# Side-chain replacements in a minibinder against a phage XkdN-like protein

The target is a phage XkdN-like protein from Erysipelotrichales.

Target sequence: MEKDKKTTLEIFKAKASAALKRKKSFVTFTMSFPSFAQDEDGEPLKIKFRTLSDAEINDCVGYESDDPNGADKYAIYLSAVEPSLKDLGQEMKEAGEIVMPMEIMDMFERHEITEAAMLIMEKSGVISKNKVTIVDKGIENLKN

Starting binder: GLTRLERLEQEREETARDLEAAIREARENPGDPQGAAVKIWWLGMRLRYVEAKIAAERRRLAQ

Predicted structure:
Amino acid sequence: MEKDKKTTLEIFKAKASAALKRKKSFVTFTMSFPSFAQDEDGEPLKIKFRTLSDAEINDCVGYESDDPNGADKYAIYLSAVEPSLKDLGQEMKEAGEIVMPMEIMDMFERHEITEAAMLIMEKSGVISKNKVTIVDKGIENLKN
Amino acid sequence: GLTRLERLEQEREETARDLEAAIREARENPGDPQGAAVKIWWLGMRLRYVEAKIAAERRRLAQ
């Protein structure tokens, strides 16, 4: 590959495009909840989740609730896609079985809430070690 | 070796120290308040998880 200004810019553009595509994509994964109603074969019910965006993670951090686990519950609530817990909660509210759709999260045990929220956050890249570093060979030479 | 309870207590202490350090760092370096809030939230979750496991193990041992 020949090197020039245009070639370097093209490489940067390609890497930027790939990074932007990764930011817009999500990963799905399935978690089982042992205390939840079992299927016909006696296996725990499984729920499919998706990763959360940075904006959704920020919404979770800012989630105001009297429930000390409210942010954890909200992360799971947003992240569930099969079944959608948002849709199910709305259906149960409309049926008069709950007052607020988020109350559907009361079906889970406390430890399940914490375990699932932690996995969702890890899958969403919250605890990444991607640090910006200073590459600073020249400055120490200039301090003489 | 360490018992299960001893391992859980050690993990709790490490997580608590990490949480204190994260809170201190957020105060001393307030340039990324949102990132700091997310990290503190995650460490808080981890601490609650470990404390629940300790409580469960103590109940098991007390039977």
């Amino acid at each position: 590959m020949e090197k020039d200004k245009k070639t370097t810019l093209e490489i940067f553009k390609a890497k930027a495009s790939a990074a932007l595509k990764r930011k817009k994509s999500f990963v799905t994964f399935t978690m089982s909840f042992p205390s939840f109603a079992q299927d016909e074969d006696g296996e725990p019910l499984k729920i499919k989740f998706r990763t959360l965006s940075d904006a959704e993670i920020n919404d979770c951090v800012g989630y105001e609730s009297d429930d000390p686990n409210g942010a954890d519950k909200y992360a799971i609530y947003l992240s569930a896609v099969e079944p959608s817990l948002k849709d199910l909660g709305q259906e149960m509210k409309e049926a008069g079985e709950i007052v607020m759709p988020m109350e559907i999260m009361d079906m889970f045990e406390r430890h399940e809430i914490t375990e699932a929220a932690m996995l969702i956050m890890e899958k969403s890249g919250v605890i990444s070690k991607n640090k910006v570093t200073i590459v600073d060979k020249g400055i120490e030479n200039l301090k003489n | 070796g360490l018992t299960r309870l001893e391992r859980l207590e050690q993990e709790r202490e490490e997580t608590a120290r990490d949480l204190e350090a994260a809170i201190r760092e957020a105060r001393e370096n307030p340039g990324d308040p949102q990132g700091a809030a997310v990290k503190i939230w995650w460490l808080g979750m981890r601490l609650r998880y470990v404390e629940a496991k300790i409580a469960a193990e103590r109940r098991r041992l007390a039977q």

All structures and outcomes described here are computed predictions, not laboratory measurements.

## 1. Val38→Met and Arg48→Gln

Binder Val38 touches target Ile57 and Val61, while binder Arg48 hydrogen-bonds to target Asn69 and forms a salt bridge with Asp72. What do Val38→Met and Arg48→Gln do?

Prediction: The mutant is a poorer predicted binder, so the start remains the working design. It cannot be placed reliably on the target. Added bulk or lost charge could be responsible.

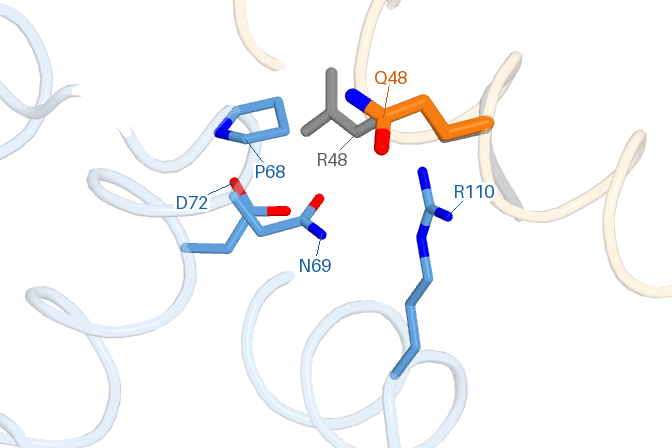
Arg48→Gln overlaid on the earlier pose near target Asn69 and Asp72, with the old side chain gray, the new one orange and target residues blue. These views use one predicted model apiece and draw its polar contacts as dashes; the discussion ignores those that don't recur across predictions.

## 2. Ala52→Asn

Binder Ala52 has no lasting target contact. Does Ala52→Asn matter?

Prediction: The replacement is predicted to be helpful and joins the working design. Asn52 meets target His111, so the longer side chain probably extends the interface.

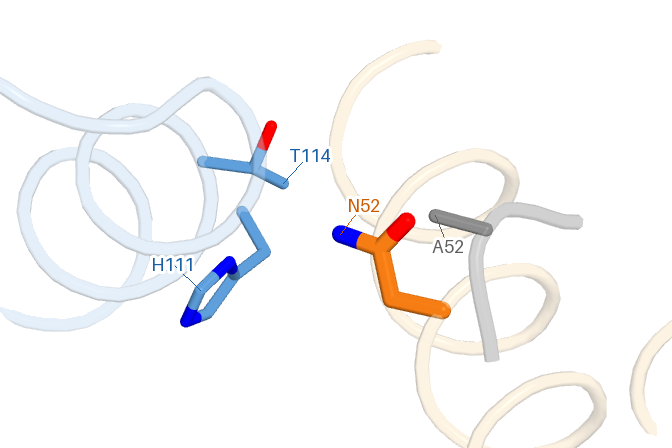
Ala52→Asn beside target His111 and Thr114.

## 3. Trp42→Ala and Tyr49→Asn

Binder Trp42 covers target Met118, Met121, Glu122 and Ile127, and binder Tyr49 lies against target Glu115 and Met118. What follows from Trp42→Ala with Tyr49→Asn?

Prediction: Predicted affinity is lower, and the binding position becomes uncertain. Two aromatic side chains disappear together, so neither replacement can be blamed alone.

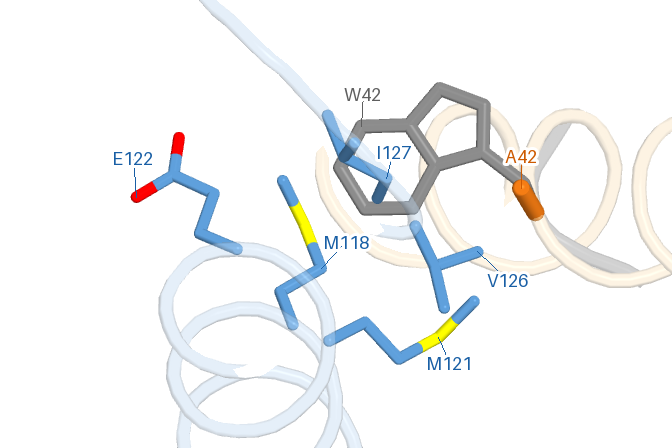
Trp42→Ala near target Met118, Met121 and Ile127.

## 4. Trp42→Gly and Tyr49→Trp

The same binder residues both touch target Met118. How does Trp42→Gly with Tyr49→Trp fare?

Prediction: This mutant scores far below the working design and has no dependable placement. Glycine may loosen the helix, and tryptophan may fit poorly at position 49.

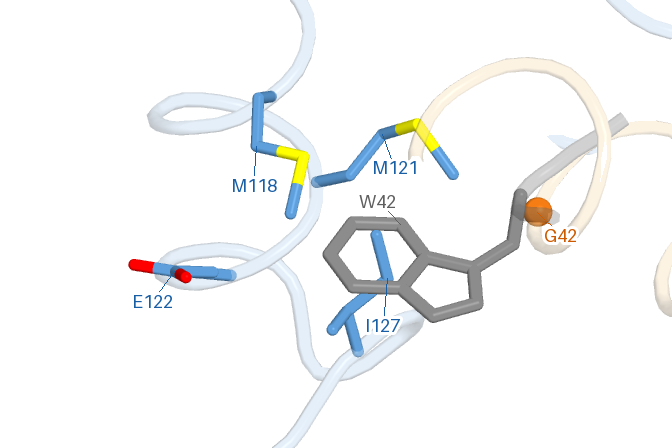
Trp42→Gly near target Met118, Met121 and Ile127.

## 5. Met45→Val

Binder Met45 nestles against target Asp72, Ala117, Met118 and Met121. What does Met45→Val do?

Prediction: It is predicted to be very harmful, leaving the contacts unresolved. With these neighboring binder residues, the shorter, branched valine may be unable to settle against the target.

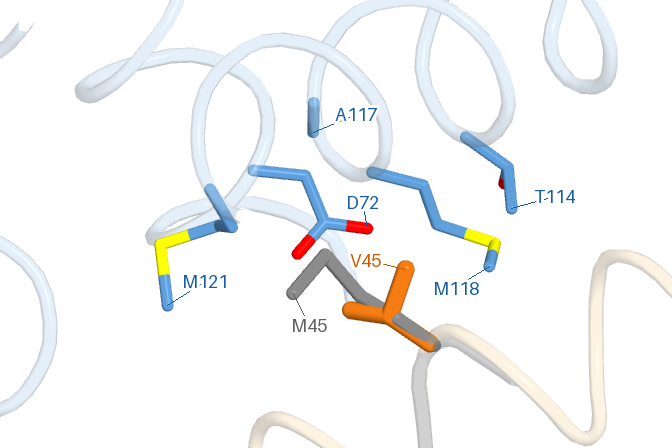
Met45→Val overlaid on the earlier pose near target Ala117, Met118 and Met121.

## 6. Trp42→Ala and Arg46→Met

Binder Trp42 spans target Met118, Met121, Glu122 and Ile127, while binder Arg46 only grazes target Met118. What happens with Trp42→Ala and Arg46→Met?

Prediction: The mutant is a better predicted binder and becomes the working design. Ala42 retains contact with target Ile127, and Met46 reaches target Ile127 and Lys131. Methionine's nonpolar chain may compensate for the lost ring, though the two effects are not separated.

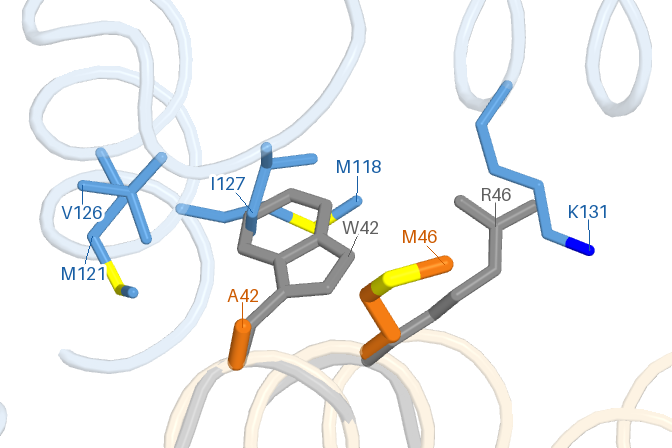
Trp42→Ala and Arg46→Met near target Ile127 and Lys131, with the old binder overlaid on the new pose.

## 7. Gln34→Asn and Val38→Arg

Binder Gln34 hydrogen-bonds to target Asn58, and binder Val38 rests on target Ile57 and Val61. What comes of Gln34→Asn with Val38→Arg?

Prediction: Predicted affinity is much lower, with no trustworthy pose. The shorter amide may miss its partner, or arginine's charge may sit badly on the nonpolar patch.

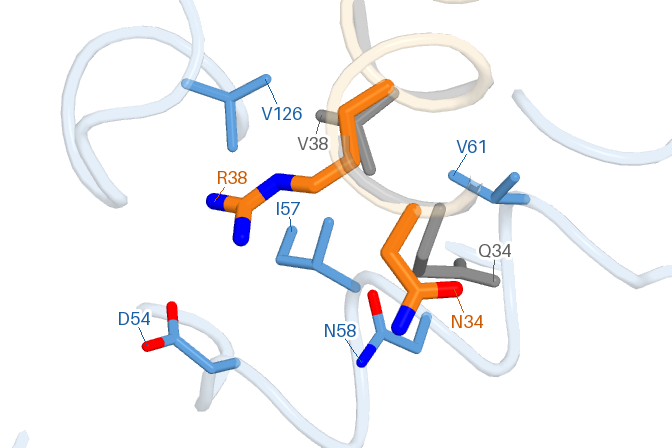
Gln34→Asn and Val38→Arg near target Ile57, Asn58 and Val61.

## 8. Leu2→Phe

Binder Leu2 lies in a loop without persistent target contact. What is the effect of Leu2→Phe?

Prediction: The replacement is predicted to be neutral and is not kept. Phenylalanine finds no steady partner either, which likely explains the result.

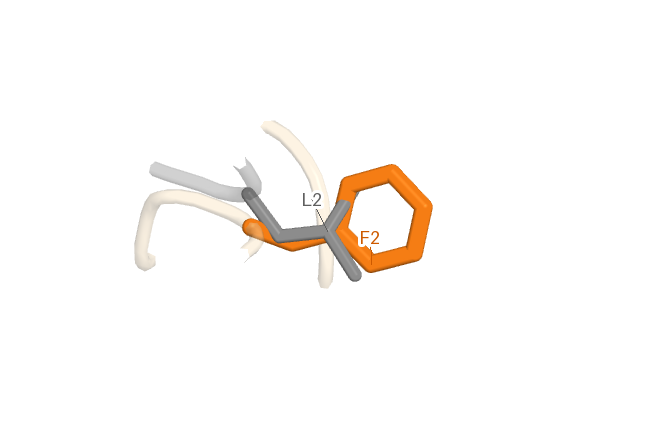
Leu2→Phe, with the old binder overlaid on the new pose and no target residue near enough to draw.

## 9. Tyr49→Val

Binder Tyr49 leans on target Glu115 and Met118. How does Tyr49→Val compare?

Prediction: The mutant is a far poorer predicted binder. Val49 touches target Thr114 and Met118 but loses Glu115, suggesting that this surface needs a ring's reach and breadth.

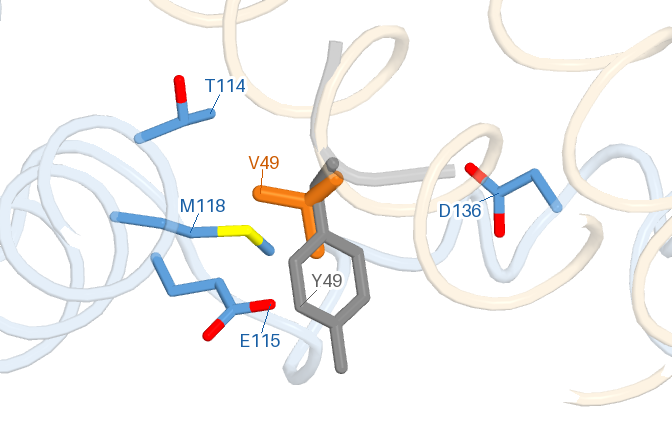
Tyr49→Val near target Thr114, Glu115 and Met118.

## 10. Asp18→Tyr and Arg48→Tyr

Binder Asp18, in the first helix, brushes target Lys131, while binder Arg48 pairs with target Asp72. What do Asp18→Tyr and Arg48→Tyr bring?

Prediction: Together they are predicted to be strongly deleterious, and the complex is poorly defined. Tyrosine cannot supply the salt bridge, a plausible cause, although position 18 may contribute.

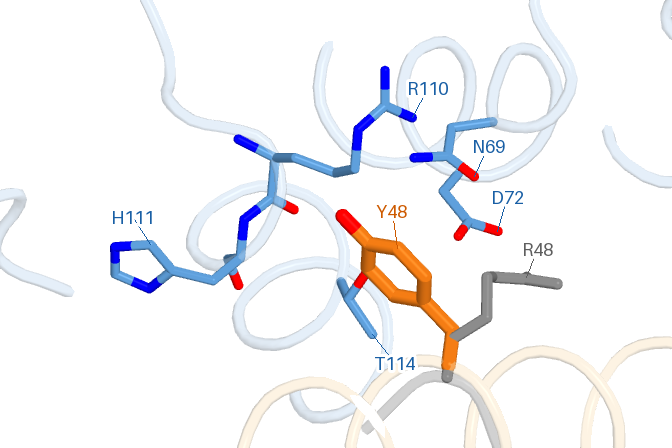
Arg48→Tyr overlaid on the earlier pose near target Asn69 and Asp72.

## 11. Met45→Phe

Binder Met45 still contacts target Asp72, Ala117, Met118 and Met121. How does Met45→Phe fare?

Prediction: It scores far below the working design, with no reliable binding position. A rigid ring is probably too bulky for this site.

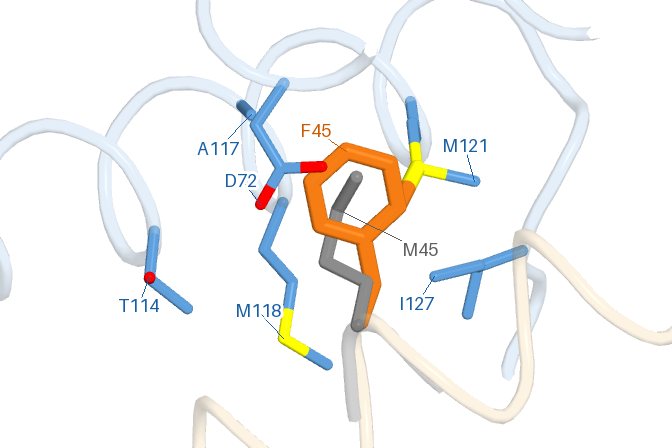
Met45→Phe among target Ala117, Met118 and Met121.

## 12. Glu11→Phe and Ala42→Gly

Binder Glu11 has no regular target partner, and binder Ala42 touches target Ile127. What results from Glu11→Phe with Ala42→Gly?

Prediction: Predicted affinity is much lower. Phe11 remains unengaged, Gly42 only skims target Ile127, and binder Met46 loses that contact, although binder Tyr49 gains a hydrogen bond to target Asp136. Glycine may weaken both the helix and local packing, but its effect is not isolated.

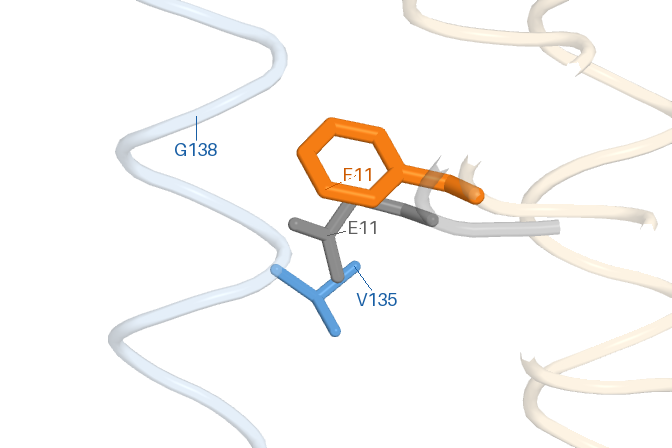
Glu11→Phe with target Val135 and Gly138.

## 13. Met45→Phe and Arg48→Thr

Binder Met45 sits against the target patch around Met118, and binder Arg48 pairs with target Asp72. What about Met45→Phe with Arg48→Thr?

Prediction: The pair is predicted to be very harmful and gives no clear pose. Phenylalanine was already costly alone, and threonine, which cannot form the salt bridge, does not rescue it.

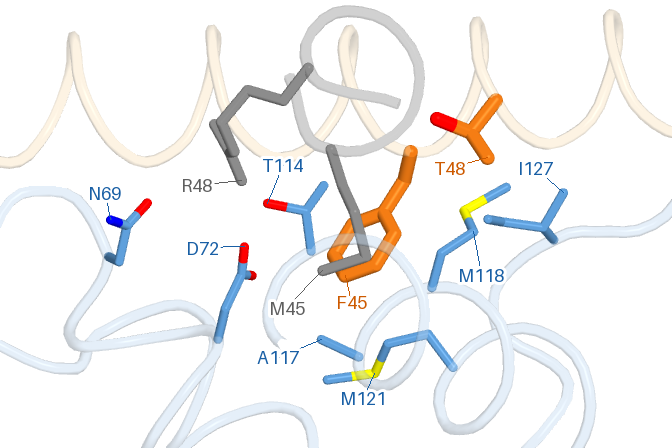
Met45→Phe and Arg48→Thr near target Asp72, Met118 and Met121.

## 14. Ala42→Leu and Met45→Arg

Binder Ala42 meets target Ile127, and binder Met45 meets target Asp72, Ala117, Met118 and Met121. How do Ala42→Leu and Met45→Arg perform?

Prediction: This is a much poorer predicted binder whose placement is uncertain. Burying arginine in a mostly nonpolar site may be costly despite nearby target Asp72, and leucine could also disturb the fit.

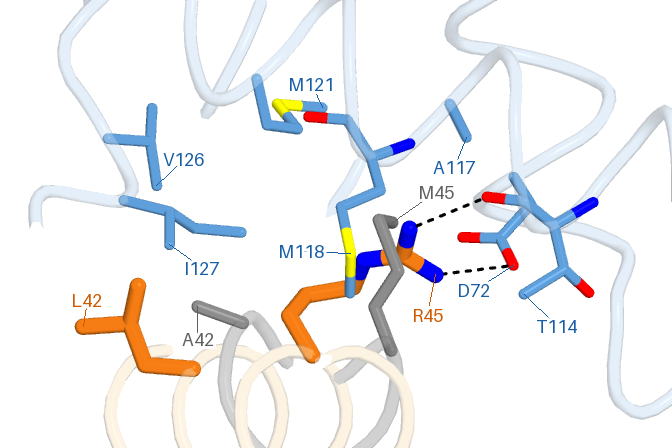
Ala42→Leu and Met45→Arg near target Asp72, Met121 and Ile127.

## 15. Leu2→Gln and Met45→Val

Binder Leu2 lacks a steady partner, while binder Met45 touches target Asp72, Ala117, Met118 and Met121. What do Leu2→Gln and Met45→Val do together?

Prediction: Predicted affinity is higher, and both enter the working design. Gln2 makes no lasting contact, while Val45 keeps target Ala117, Met118 and Met121 but not Asp72. Valine scored very poorly in mutant 5, so the binder's newer Ala42 and Met46 may let it fit, though Gln2 could also play a part.

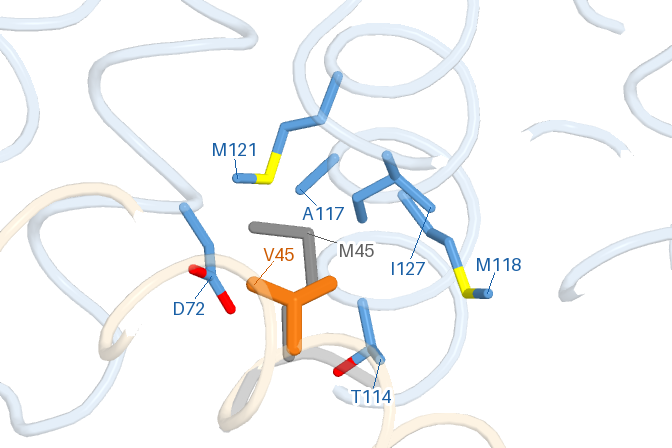
Met45→Val among target Ala117, Met118 and Met121.

## 16. Gln34→Glu

Binder Gln34 touches and hydrogen-bonds to target Asn58. Does Gln34→Glu make a difference?

Prediction: It is predicted to be strongly deleterious, and no dependable complex emerges. Glutamate has a similar shape but adds charge and cannot donate a side-chain hydrogen bond, so the neutral amide probably matters.

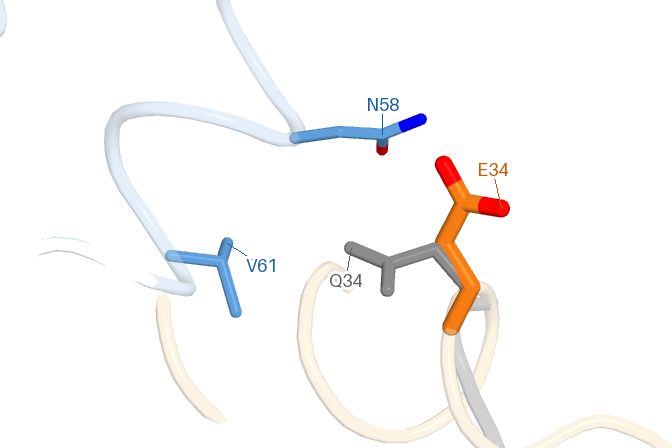
Gln34→Glu overlaid on the earlier pose near target Asn58 and Val61.

## 17. Glu9→Gln and Tyr49→Phe

Binder Glu9 has no stable target contact, and binder Tyr49 now touches target Glu115, Met118 and Val135. What follows from Glu9→Gln with Tyr49→Phe?

Prediction: The mutant scores about level with the working design, which stays unchanged. Gln9 remains unengaged, and Phe49 keeps target Glu115 and Met118 but not Val135. The ring appears more important than its hydroxyl.

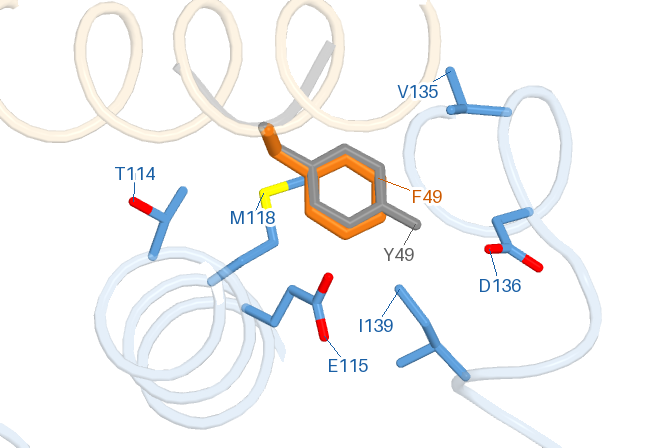
Tyr49→Phe near target Glu115, Met118 and Val135.

## 18. Ala42→Gln and Lys53→Met

Binder Ala42 adjoins target Ile127, and binder Lys53 forms a salt bridge with target Glu115. How does Ala42→Gln with Lys53→Met fare?

Prediction: Predicted affinity is far lower, and the new contacts are uncertain. Losing the charge pair, placing a polar group beside target Ile127, or both could explain it.

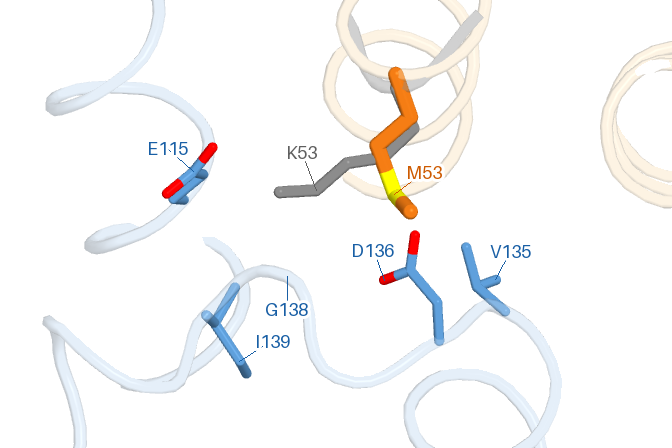
Lys53→Met overlaid on the earlier pose near target Glu115 and Val135.

## 19. Met46→Ser and Tyr49→Asp

Binder Met46 contacts target Met118, Ile127 and Lys131, while binder Tyr49 contacts target Glu115, Met118 and Val135. What happens with Met46→Ser and Tyr49→Asp?

Prediction: The mutant scores far below the working design and lacks a convincing pose. Both replacements remove nonpolar surface, and aspartate may also repel target Glu115.

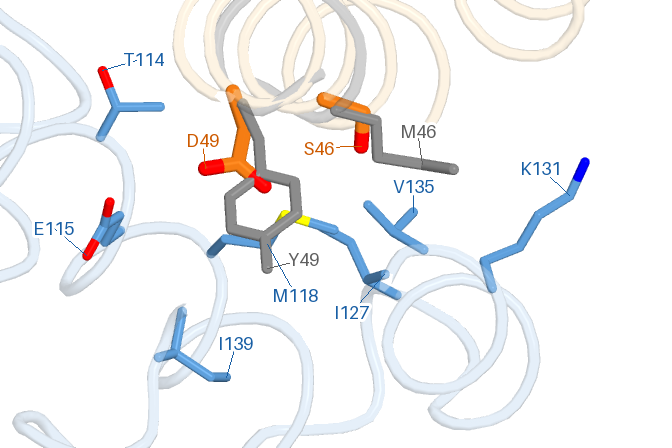
Met46→Ser and Tyr49→Asp overlaid on the earlier pose near target Glu115, Met118 and Ile127.

## What the predictions favor

The best design in the series is mutant 15, a far better predicted binder than the start, with a confidently modelled interface. It carries Leu2→Gln, Trp42→Ala, Met45→Val, Arg46→Met and Ala52→Asn.

Final binder: GQTRLERLEQEREETARDLEAAIREARENPGDPQGAAVKIWALGVMLRYVENKIAAERRRLAQ

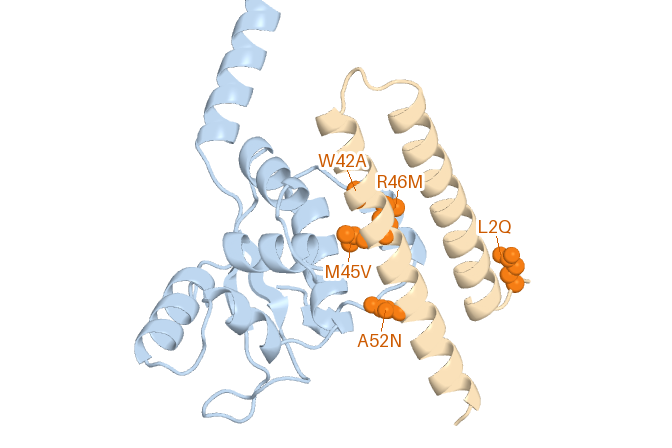
The final complex, with the target pale blue, the binder pale orange and side chains that differ from the start as orange spheres.

The binder's second helix carries most of the interface. The predictions favor a nonpolar center: Val38 against target Ile57 and Val61, and the combination of Ala42, Val45 and Met46 over target Ala117, Met118, Met121 and Ile127. Binder position 49 suits tyrosine or phenylalanine. Binder Trp41, never replaced, lies among target residues including Val61, Ala75 and Met121 and hydrogen-bonds to Asp72.

Around this center, the favored binder offers polar partners: Gln34 for target Asn58, Arg48 for target Asp72, Asn52 for target His111 and Lys53 for target Glu115. Binder Arg4 also pairs with target Asp136. Of these, only positions 34 and 52 were tested alone.

The predictions argue against glutamate at binder position 34, phenylalanine at 45 and valine at 49. Paired replacements also caution against glycine at 42, new charges in the nonpolar center and lost salt bridges. Valine at 45 is favored only alongside other replacements, so each side chain is best judged in the context of the whole binder.